# Antibody variants against the KfrA N-terminal DNA-binding domain

This site on the N-terminal DNA-binding domain of a bacterial KfrA-type protein posed a largely polar problem. Its helices and loops presented basic side chains, hydroxyls and exposed backbone, with scattered hydrophobic groups. An antibody Fv covering them had to replace the hydrogen bonds they would otherwise make with water. All structures and outcomes here were computed, and none was measured.

Target: MACAALSRLDVKRARDSLVTQGQHPSIDELCIALGNVGSKTTIHRYLKELEEEEGAALARTGSLSDTIQDLSSAGGALG

Starting Fv: VH: EVQLVQSGAEVKKPGESLKISCKGSGYTFTNRDIGWVRQMPGKGLEWMGDIDTGNSDTYYSEKFKVQVTISADKSISTAYLQWSSLKASDTAMYYCARETVFTPNGLAYWGQGTLVTVSS VL: DIVMTQTPLSLSVTPGQPASISCRSSQSLFDSNGGNLLHWYLQKPGQSPQLLIYEASNRLEGVPDRFSGSGSGTDFTLKISRVEAEDVGVYYCMQTHDILLTFGQGTKVEIK

Predicted structure:
């Protein structure tokens, strides 16, 4: 009987790992990387929350040009 | 076979509390979210909120956020929708639904509905 | 909140004729991680809703191929190539792009 619960940190780590490997962190790929534990709804919502937080942090730092270059190189959708 | 079985119809008075249930079977209950959908008589579908039955995270429509509580008891594979104080405007059909494996919150499995009637 | 607008709200169709239902969203429903997060439901008279199409164009197993979905971004269409008596009911679009979900108002399909 599975007792593990999916956390935001689990989703963040899985996403960051896929991006580091040069892969697009689709919800399907994240589900596989997380061992098919937790729901796609939770993965999607945690991604949206992470993107909002990361978008806010980028706006405060003013390092937008460097971030745009990184996003272009990675090909990912970051907030 | 995936099934969601809801508790029976309720007739209540304004001010009374109520907790209705949705029991899931035929799948691992903690692996899929359960959502609640309201349908007022003669009206359309309204998403109320949902719960991740594995970690207990809840999300609510702003309309319903302070009016209802969504919960689950994973030891009996059951989700709940509850009111602390019913109003006549709560008269409606209430469905629970489980997401499909194919897309976030694609609600593929539906309970039979629980009719709640609130009248003086 | 993402507002979902369906047109028409009511549709009377001669059996065997096509039907087309439009759903327009107030924001794009394209998600870079999940695609177009727009889904179609049918609620037949006296029944619970049933999922027909997920992610704009994918038919759920068991849904007849006379149902097809198309569109992207903010404009989506459900088509029934030849309406049958069993297709009567109310059709809803629903978005799951936002954390908070919303349904369209519904389109009632009747046989003429």
């Amino acid at each position: 009987m599975a007792c593990a619960a999916l956390s935001r940190l689990d989703v963040k780590r899985a996403r960051d790992s896929l991006v580091t490997q040069g892969q697009h962190p689709s919800i399907d790929e994240l589900c596989i990387a997380l061992g098919n534990v937790g729901s796609k709804t939770t993965i999607h919502r945690y991604l949206k929350e992470l993107e909002e937080e990361e978008g806010a942090a980028l706006a405060r730092t003013g390092s937008l040009s460097d971030t745009i270059q990184d996003l272009s190189s990675a090909g990912g959708a970051l907030g | 076979e995936v099934q969601l079985v809801q508790s029976g119809a309720e007739v209540k008075k304004p001010g009374e509390s109520l907790k209705i249930s949705c029991k899931g079977s035929g799948y691992t209950f903690t692996n899929r979210d359960i959502g609640w959908v309201r349908q007022m008589p003669g009206k359309g579908l309204e998403w109320m909120g949902d719960i991740d039955t594995g970690n207990s995270d809840t999300y609510y429509s702003e309309k319903f956020k302070v009016q209802v509580t969504i919960s689950a008891d994973k030891s009996i594979s059951t989700a709940y929708l509850q009111w602390s104080s019913l109003k006549a405007s709560d008269t409606a059909m209430y469905y629970c639904a489980r997401e499909t494996v194919f897309t976030p919150n694609g609600l593929a499995y539906w309970g039979q509905g629980t009719l709640v009637t609130v009248s003086s | 909140d993402i507002v979902m607008t369906q047109t028409p709200l009511s549709l009377s169709v001669t059996p065997g004729q096509p039907a087309s239902i439009s759903c327009r969203s107030s924001q794009s429903l394209f998600d870079s991680n999940g695609g177009n997060l727009l889904h179609w439901y049918l609620q037949k008279p006296g029944q619970s809703p049933q999922l027909l199409i997920y992610e704009a164009s994918n038919r759920l197993e068991g849904v007849p191929d006379r149902f097809s979905g198309s569109g992207s971004g903010t404009d989506f269409t459900l088509k029934i190539s030849r309406v049958e008596a069993e297709d009567v009911g109310v059709y809803y679009c629903m978005q799951t792009h936002d954390i908070l979900l919303t349904f369209g108002q519904g389109t009632k399909v009747e046989i003429k």

Numbering is sequential along each chain. Antibody residues are marked heavy or light, and all others belong to the target.

## The perimeter of the site

At the start, heavy Asp50 formed a salt bridge with Arg45, heavy Asp33 and heavy Glu99 hydrogen-bonded to Ser39, and heavy Tyr59 bridged Arg45 and Glu49. CDR-L1 met the backbone from His24 to Ile27, while CDR-L3 ran alongside His44, Arg45 and Lys48. Each trial was compared with its parent, the best design up to then.

Trial 1 combined heavy G54M, heavy P104E and light I99Y, and predicted affinity sank far below the parent's. Heavy Pro104 had rested against Ile27, Lys40 and His44, light Ile99 against Arg45 and Lys48, and heavy Gly54 had grazed Ala5. The larger replacements may have crowded the site, but the variant could not be placed reliably.

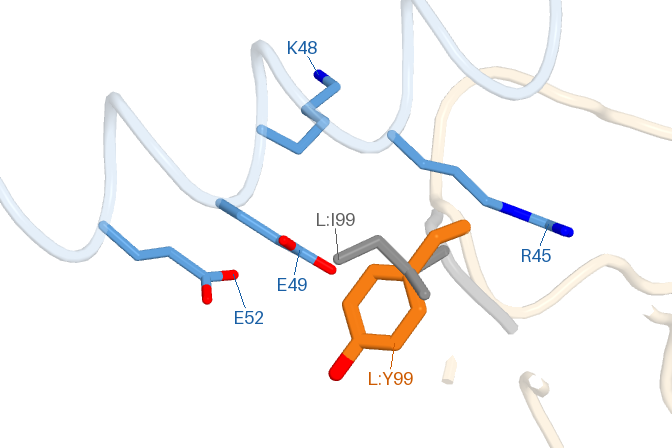
Light I99Y is shown with target Arg45, Lys48, Glu49 and Glu52, with the old side chain gray, the new one orange and target residues blue. Each close-up shows one of several predicted models, with close polar atoms joined by dashes; a bond that most other predictions lack is treated as absent in the text.

Trial 2 made heavy G54W, heavy P104H and light D31W, and binding was predicted to be severely compromised. Besides altering the same heavy positions, it put a bulky ring where light Asp31 had brushed Ile27, His44 and Lys48. No dependable complex emerged, so the cause stayed unresolved.

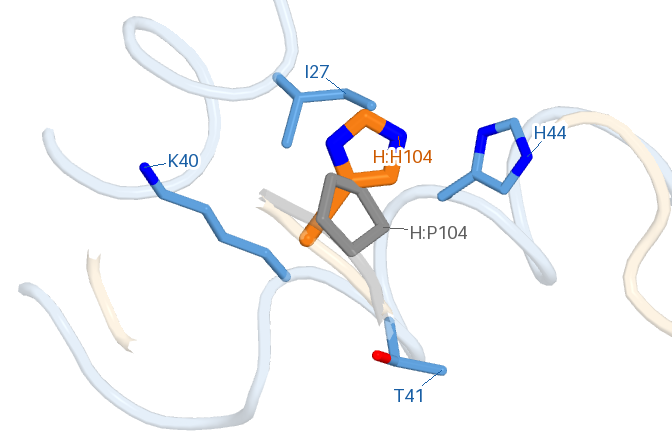
Heavy P104H, laid onto the parent's pose, is shown with target Ile27, Lys40, Thr41 and His44.

In trial 3, adding heavy D33N, heavy G54D and light D31G was expected to make little difference to binding. Heavy Asn33 kept the Ser39 hydrogen bond and added one to Thr42, and heavy Asp54 settled against Ala5. Light Gly31 made no lasting contact, and light Asn33 lost its bonds to the Pro25 and Ile27 backbone. Gains and losses may have cancelled, and the parent was kept.

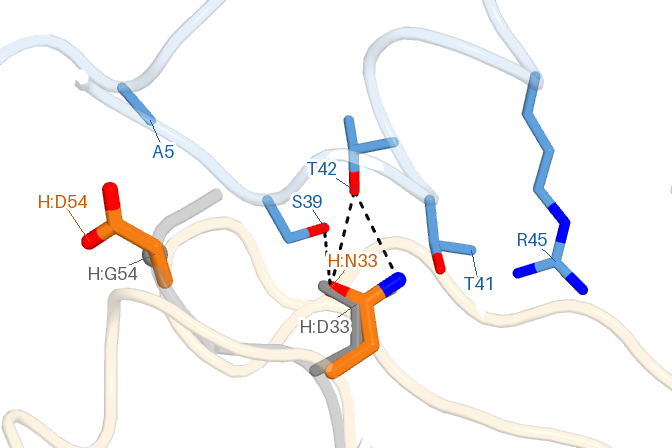
Heavy D33N and heavy G54D are shown with target Ala5, Ser39, Thr41, Thr42 and Arg45.

## The Gly38 loop and the adjoining helix

In trial 4, the predicted affinity conferred by heavy R32G, light T96S and light L101Y exceeded the parent's. Light Tyr101 hydrogen-bonded to Thr41 and leaned on Arg45, which the leucine had only skimmed, while light Ser96 kept the backbone bond to His44. Heavy Gly32, like the arginine, scarcely met Gly38 and Ser39, but neighboring heavy Asn31 gained bonds to the Asn36 and Gly38 backbone. CDR-H3 gave up contacts with Ser39 and Lys40. Removing a positive charge near a basic target may have helped, although no mutation was isolated. All three were carried forward.

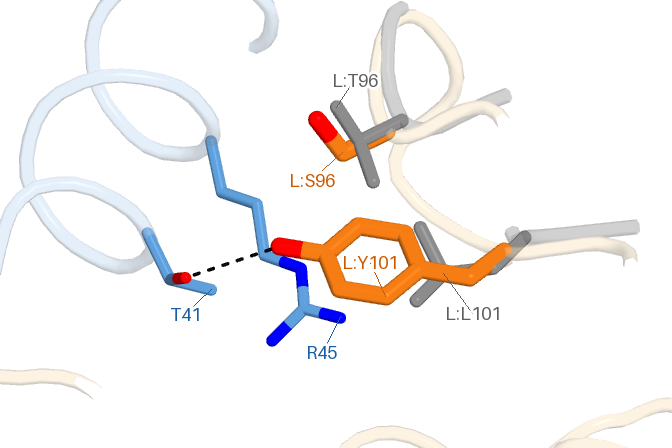
Light L101Y and light T96S are shown with target Thr41 and Arg45.

With heavy T100Q in trial 5, modelled engagement with the target faded. The threonine had lain at the fringe of Gly38, Ser39 and Lys40, whereas the glutamine found no stable partner. Heavy Val101 drew away from Cys31 and Asn36, and heavy Asn31 from Val37, suggesting that the short, branched threonine helped position its neighbors.

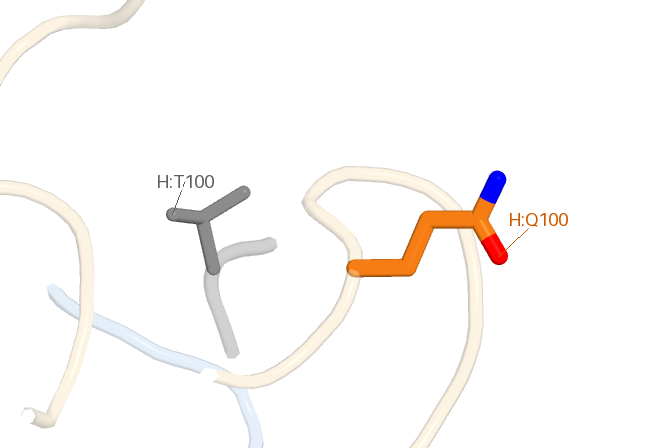
Heavy T100Q is shown with the parent laid onto the new pose and no target residue near enough to draw.

For trial 6, heavy D57S, heavy Y59F and light G34R were predicted to be strongly unfavorable. They removed the groups that had hydrogen-bonded from heavy Asp57 to Tyr46 and from heavy Tyr59 to Glu49, and introduced a charge near Ile27. Any of these could have mattered, and the model was too uncertain to separate them.

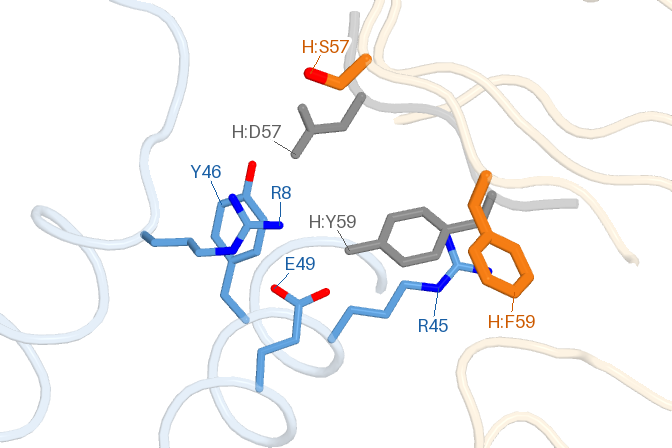
Heavy Y59F and heavy D57S, laid onto the parent's pose, are shown with target Arg8, Arg45, Tyr46 and Glu49.

Trial 7 combined heavy G32E, heavy Y59N and heavy N105R, and computed affinity fell far below the parent's. The ring covering Arg45 was gone, an acid replaced the glycine by Gly38, and an arginine entered near Lys40. Lost packing and charge repulsion were plausible causes, but there was no trustworthy structure to check them against.

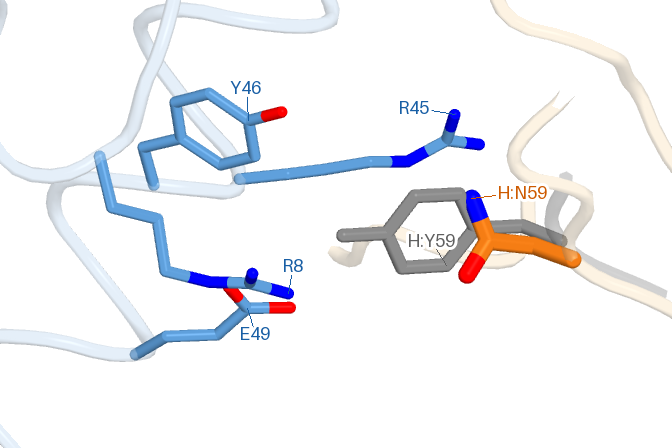
Heavy Y59N, laid onto the parent's pose, is shown with target Arg8, Arg45, Tyr46 and Glu49.

## The CDR3 loops and their neighbors

Trial 8 made light I99G alone, and predicted binding improved. Glycine surrendered the isoleucine's packing against Arg45 and Lys48 but kept the backbone hydrogen bond to Arg45. Heavy Val101 traded packing around Cys31 for a backbone bond to Lys40, heavy Pro104 met Ile27, and heavy Asn55 met Ala5. A smaller, more flexible residue may have let the Fv seat better. This variant became the parent.

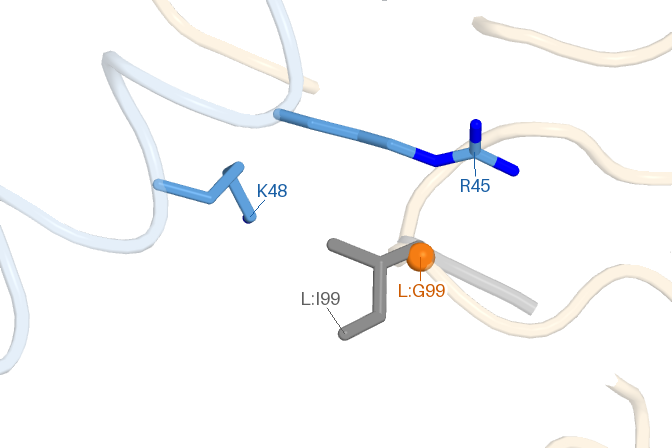
Light I99G is shown with target Arg45 and Lys48.

In trial 9, adding heavy N31R, heavy E99D and heavy V101S was expected to weaken binding. Heavy Arg31 bonded to the backbone of Asn36 instead of Gly38, and heavy Asn55 left Ala5. Heavy Asp99 and heavy Ser101 preserved the bonds to Thr41 and Lys40, respectively. These modest changes did not clearly explain the loss.

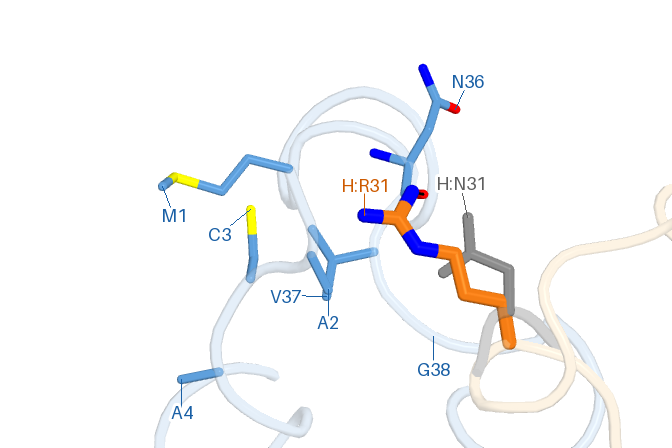
Heavy N31R is shown with target Asn36, Val37, Gly38 and the target's N-terminal residues.

In trial 10, the predicted affinity conferred by heavy Y59L, heavy F102Y and light G99S trailed the parent's by a wide margin. Heavy Leu59 still lay against Arg45 but could not hydrogen-bond to Glu49, and light Ser99 touched Arg45 without the glycine's backbone bond. A new backbone bond from heavy Tyr102 to Lys40 apparently did not compensate.

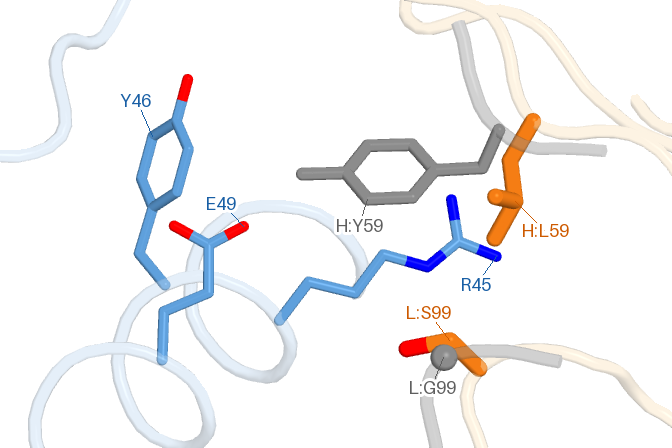
Heavy Y59L and light G99S are shown with target Arg45, Tyr46 and Glu49.

With light G34I in trial 11, modelled engagement remained about steady. The glycine had hardly reached Ile27, whereas the isoleucine nestled against both Ile27 and His44. Heavy Val101 regained packing around Cys31 but lost its Lys40 bond, and heavy Asp33 lost a salt bridge to Arg45. The exchange seemed to balance, and the mutation was not adopted here.

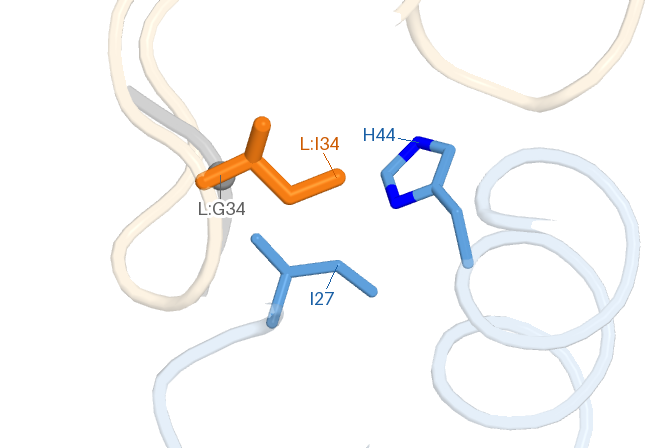
Light G34I is shown with target Ile27 and His44.

For trial 12, heavy P104E alone was predicted to be unfavorable. Both side chains contacted Ile27, so the contacts offered no explanation. Proline may have stiffened CDR-H3, or a carboxylate may have been costly beside a hydrophobic residue.

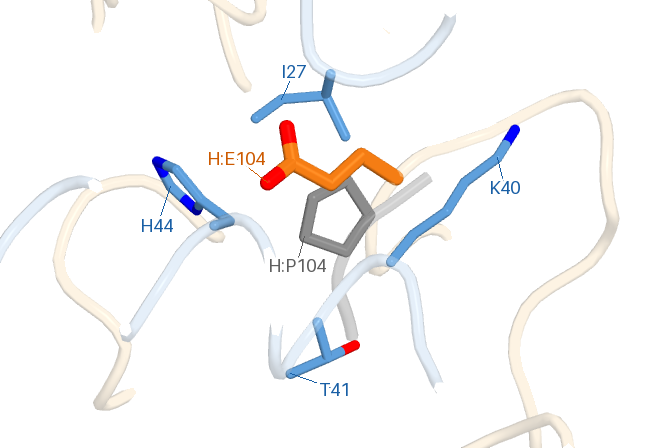
Heavy P104E is shown with target Ile27, Lys40, Thr41 and His44.

Trial 13 made light S96T, and computed affinity stayed roughly level with the parent's. Either residue only grazed His44, so the extra methyl group seemed to matter little. The parent kept its serine.

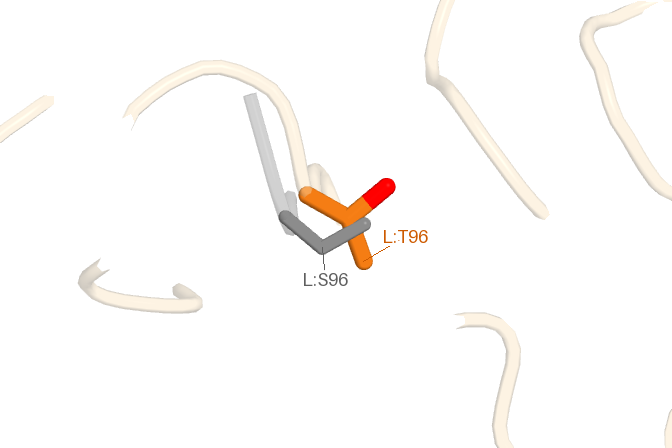
Light S96T is shown with no target residue near enough to draw.

Trial 14 made heavy V101E, heavy F102W and light G99E, and predicted binding was compromised. Heavy Glu101 retained the backbone bond to Lys40, and heavy Trp102 gained one. Light Glu99 kept its backbone bond to Arg45 and added packing there, but brought its charge close to Glu49. Repulsion may have contributed, since even a basic surface can have acidic spots.

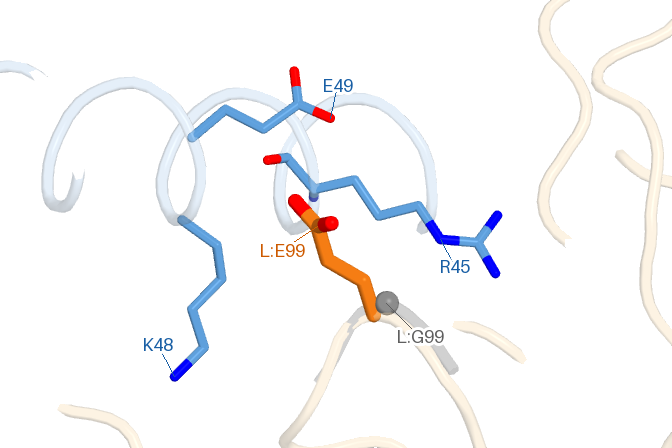
Light G99E is shown with target Arg45, Lys48 and Glu49.

## Around His44 and Ser39

In trial 15, adding heavy G32R, light S96T and light H97Y was expected to weaken binding. Light Tyr97 kept the backbone bond to His44 and gained a hydrogen bond and packing with Lys48, while light Thr96 stayed peripheral. Heavy Arg32 made little contact itself, but on either side heavy Asn31 lost its Gly38 bond and heavy Asp33 its Arg45 salt bridge. Disturbance of CDR-H1 may have outweighed the gain.

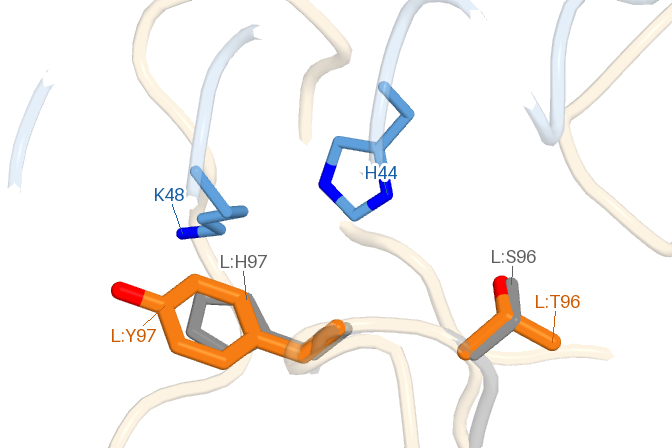
Light H97Y and light S96T are shown with target His44 and Lys48.

In trial 16, the predicted affinity conferred by heavy G32D trailed the parent's. The aspartate merely brushed Ser39, heavy Asn31 switched its bond from Gly38 to Ser39, and heavy Tyr59 lost its bond to Glu49. With the arginine and glutamate variants, this suggested that glycine's size or backbone freedom mattered more here than charge.

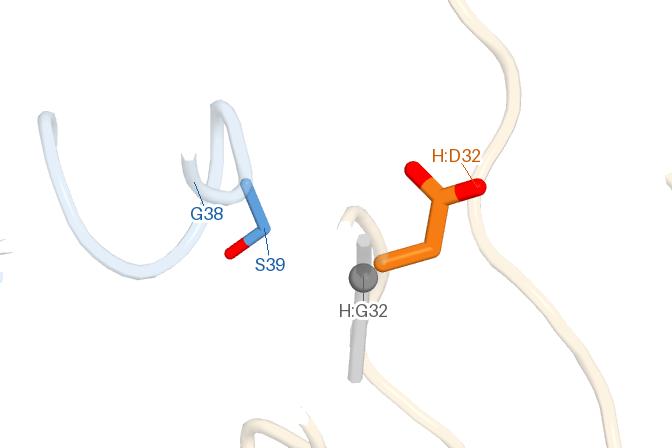
Heavy G32D is shown with target Gly38 and Ser39.

With light G34I, light S96T and light Y101L in trial 17, modelled engagement intensified greatly. Light Ile34 again covered Ile27 and His44. Light Leu101 gave up the tyrosine's hydrogen bond and packing with Arg45 and, like light Thr96, only skimmed the target. Heavy Asp57 gained a salt bridge to Arg8, and heavy Tyr59 a hydrogen bond to it. Heavy Asp33 left Thr41 and Arg45 and took over the Thr42 bond from heavy Asp52. The first two mutations had each been neutral alone, but light Y101L was never isolated, so the gain could have come from it or from the combination. All three were carried forward.

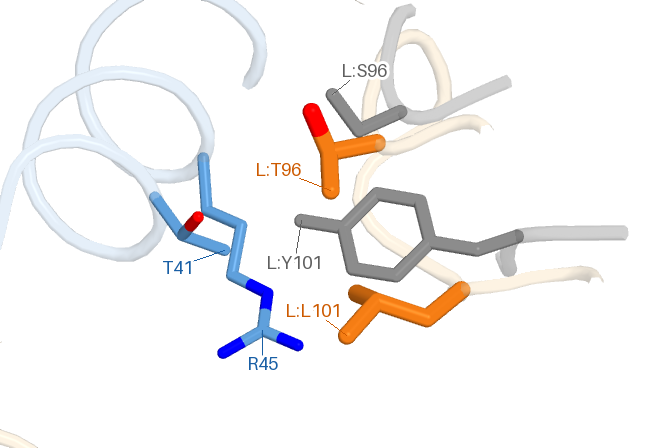
Light Y101L and light S96T are shown with target Thr41 and Arg45.

For trial 18, heavy T100P, light I34D and light G99L were predicted to be strongly unfavorable. The Fv shifted: light Asp34 paired with Thr42 and Arg45 instead of Ile27 and His44, and light Leu99 moved from Arg45 to Ile27, Asp28 and Lys40. Heavy Pro100 lost the threonine's faint contact with Gly38 and Ser39, heavy Asn31 released Gly38, and heavy Asp57 released Arg8. The new salt bridge apparently could not repay these losses.

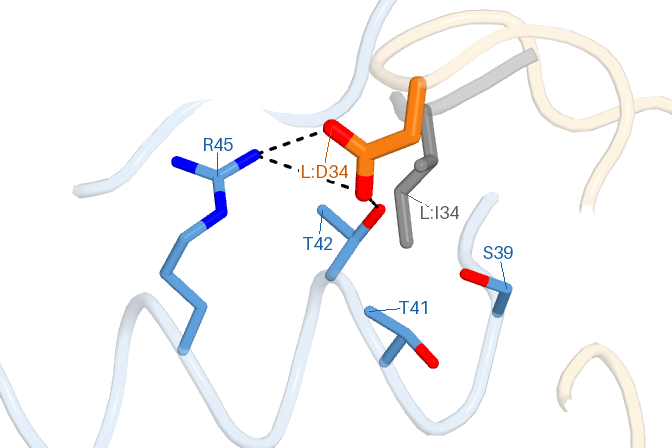
Light I34D is shown with target Ser39, Thr41, Thr42 and Arg45, with the parent laid onto the new pose.

## The whole interface

The trial 17 variant was the best overall, with a confidently modelled interface and predicted binding far better than the start's. Its net mutations were heavy R32G, light G34I and light I99G.

Final Fv: VH: EVQLVQSGAEVKKPGESLKISCKGSGYTFTNGDIGWVRQMPGKGLEWMGDIDTGNSDTYYSEKFKVQVTISADKSISTAYLQWSSLKASDTAMYYCARETVFTPNGLAYWGQGTLVTVSS VL: DIVMTQTPLSLSVTPGQPASISCRSSQSLFDSNIGNLLHWYLQKPGQSPQLLIYEASNRLEGVPDRFSGSGSGTDFTLKISRVEAEDVGVYYCMQTHDGLLTFGQGTKVEIK

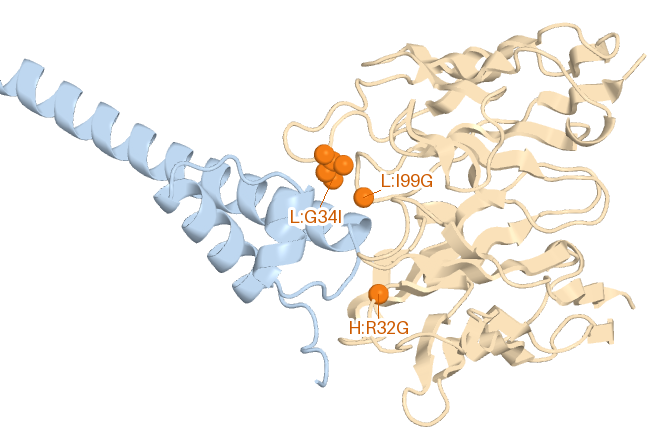
The final complex is shown with the target pale blue, the antibody pale orange and side chains that differ from the start as orange spheres.

The predictions favored an acidic, hydrogen-bonding heavy-chain surface: heavy Asp50 against Arg45, heavy Asp57 against Arg8 and Tyr46, and heavy Asp33 and heavy Glu99 along Ser39 to Thr42. Heavy Tyr59 supplied a ring for Arg45 and a hydroxyl for Arg8 and Glu49. Every variant replacing it fared far worse, though always alongside other mutations. Heavy Asn31, heavy Asn55 and light Asn33 offered amides to exposed target backbone, while heavy Val101 and light Ile34 provided hydrophobic cover near Cys31 and Ile27.

They also favored glycine at heavy 32 and light 99, threonine at heavy 100, proline at heavy 104 and, in the final combination, leucine at light 101. They argued against charged side chains at heavy 32, glutamine at heavy 100, glutamate at heavy 104 and, less certainly, an acid near Glu49 or several bulky additions at once. Extra local contacts did not reliably improve predicted binding when the surrounding loops lost theirs.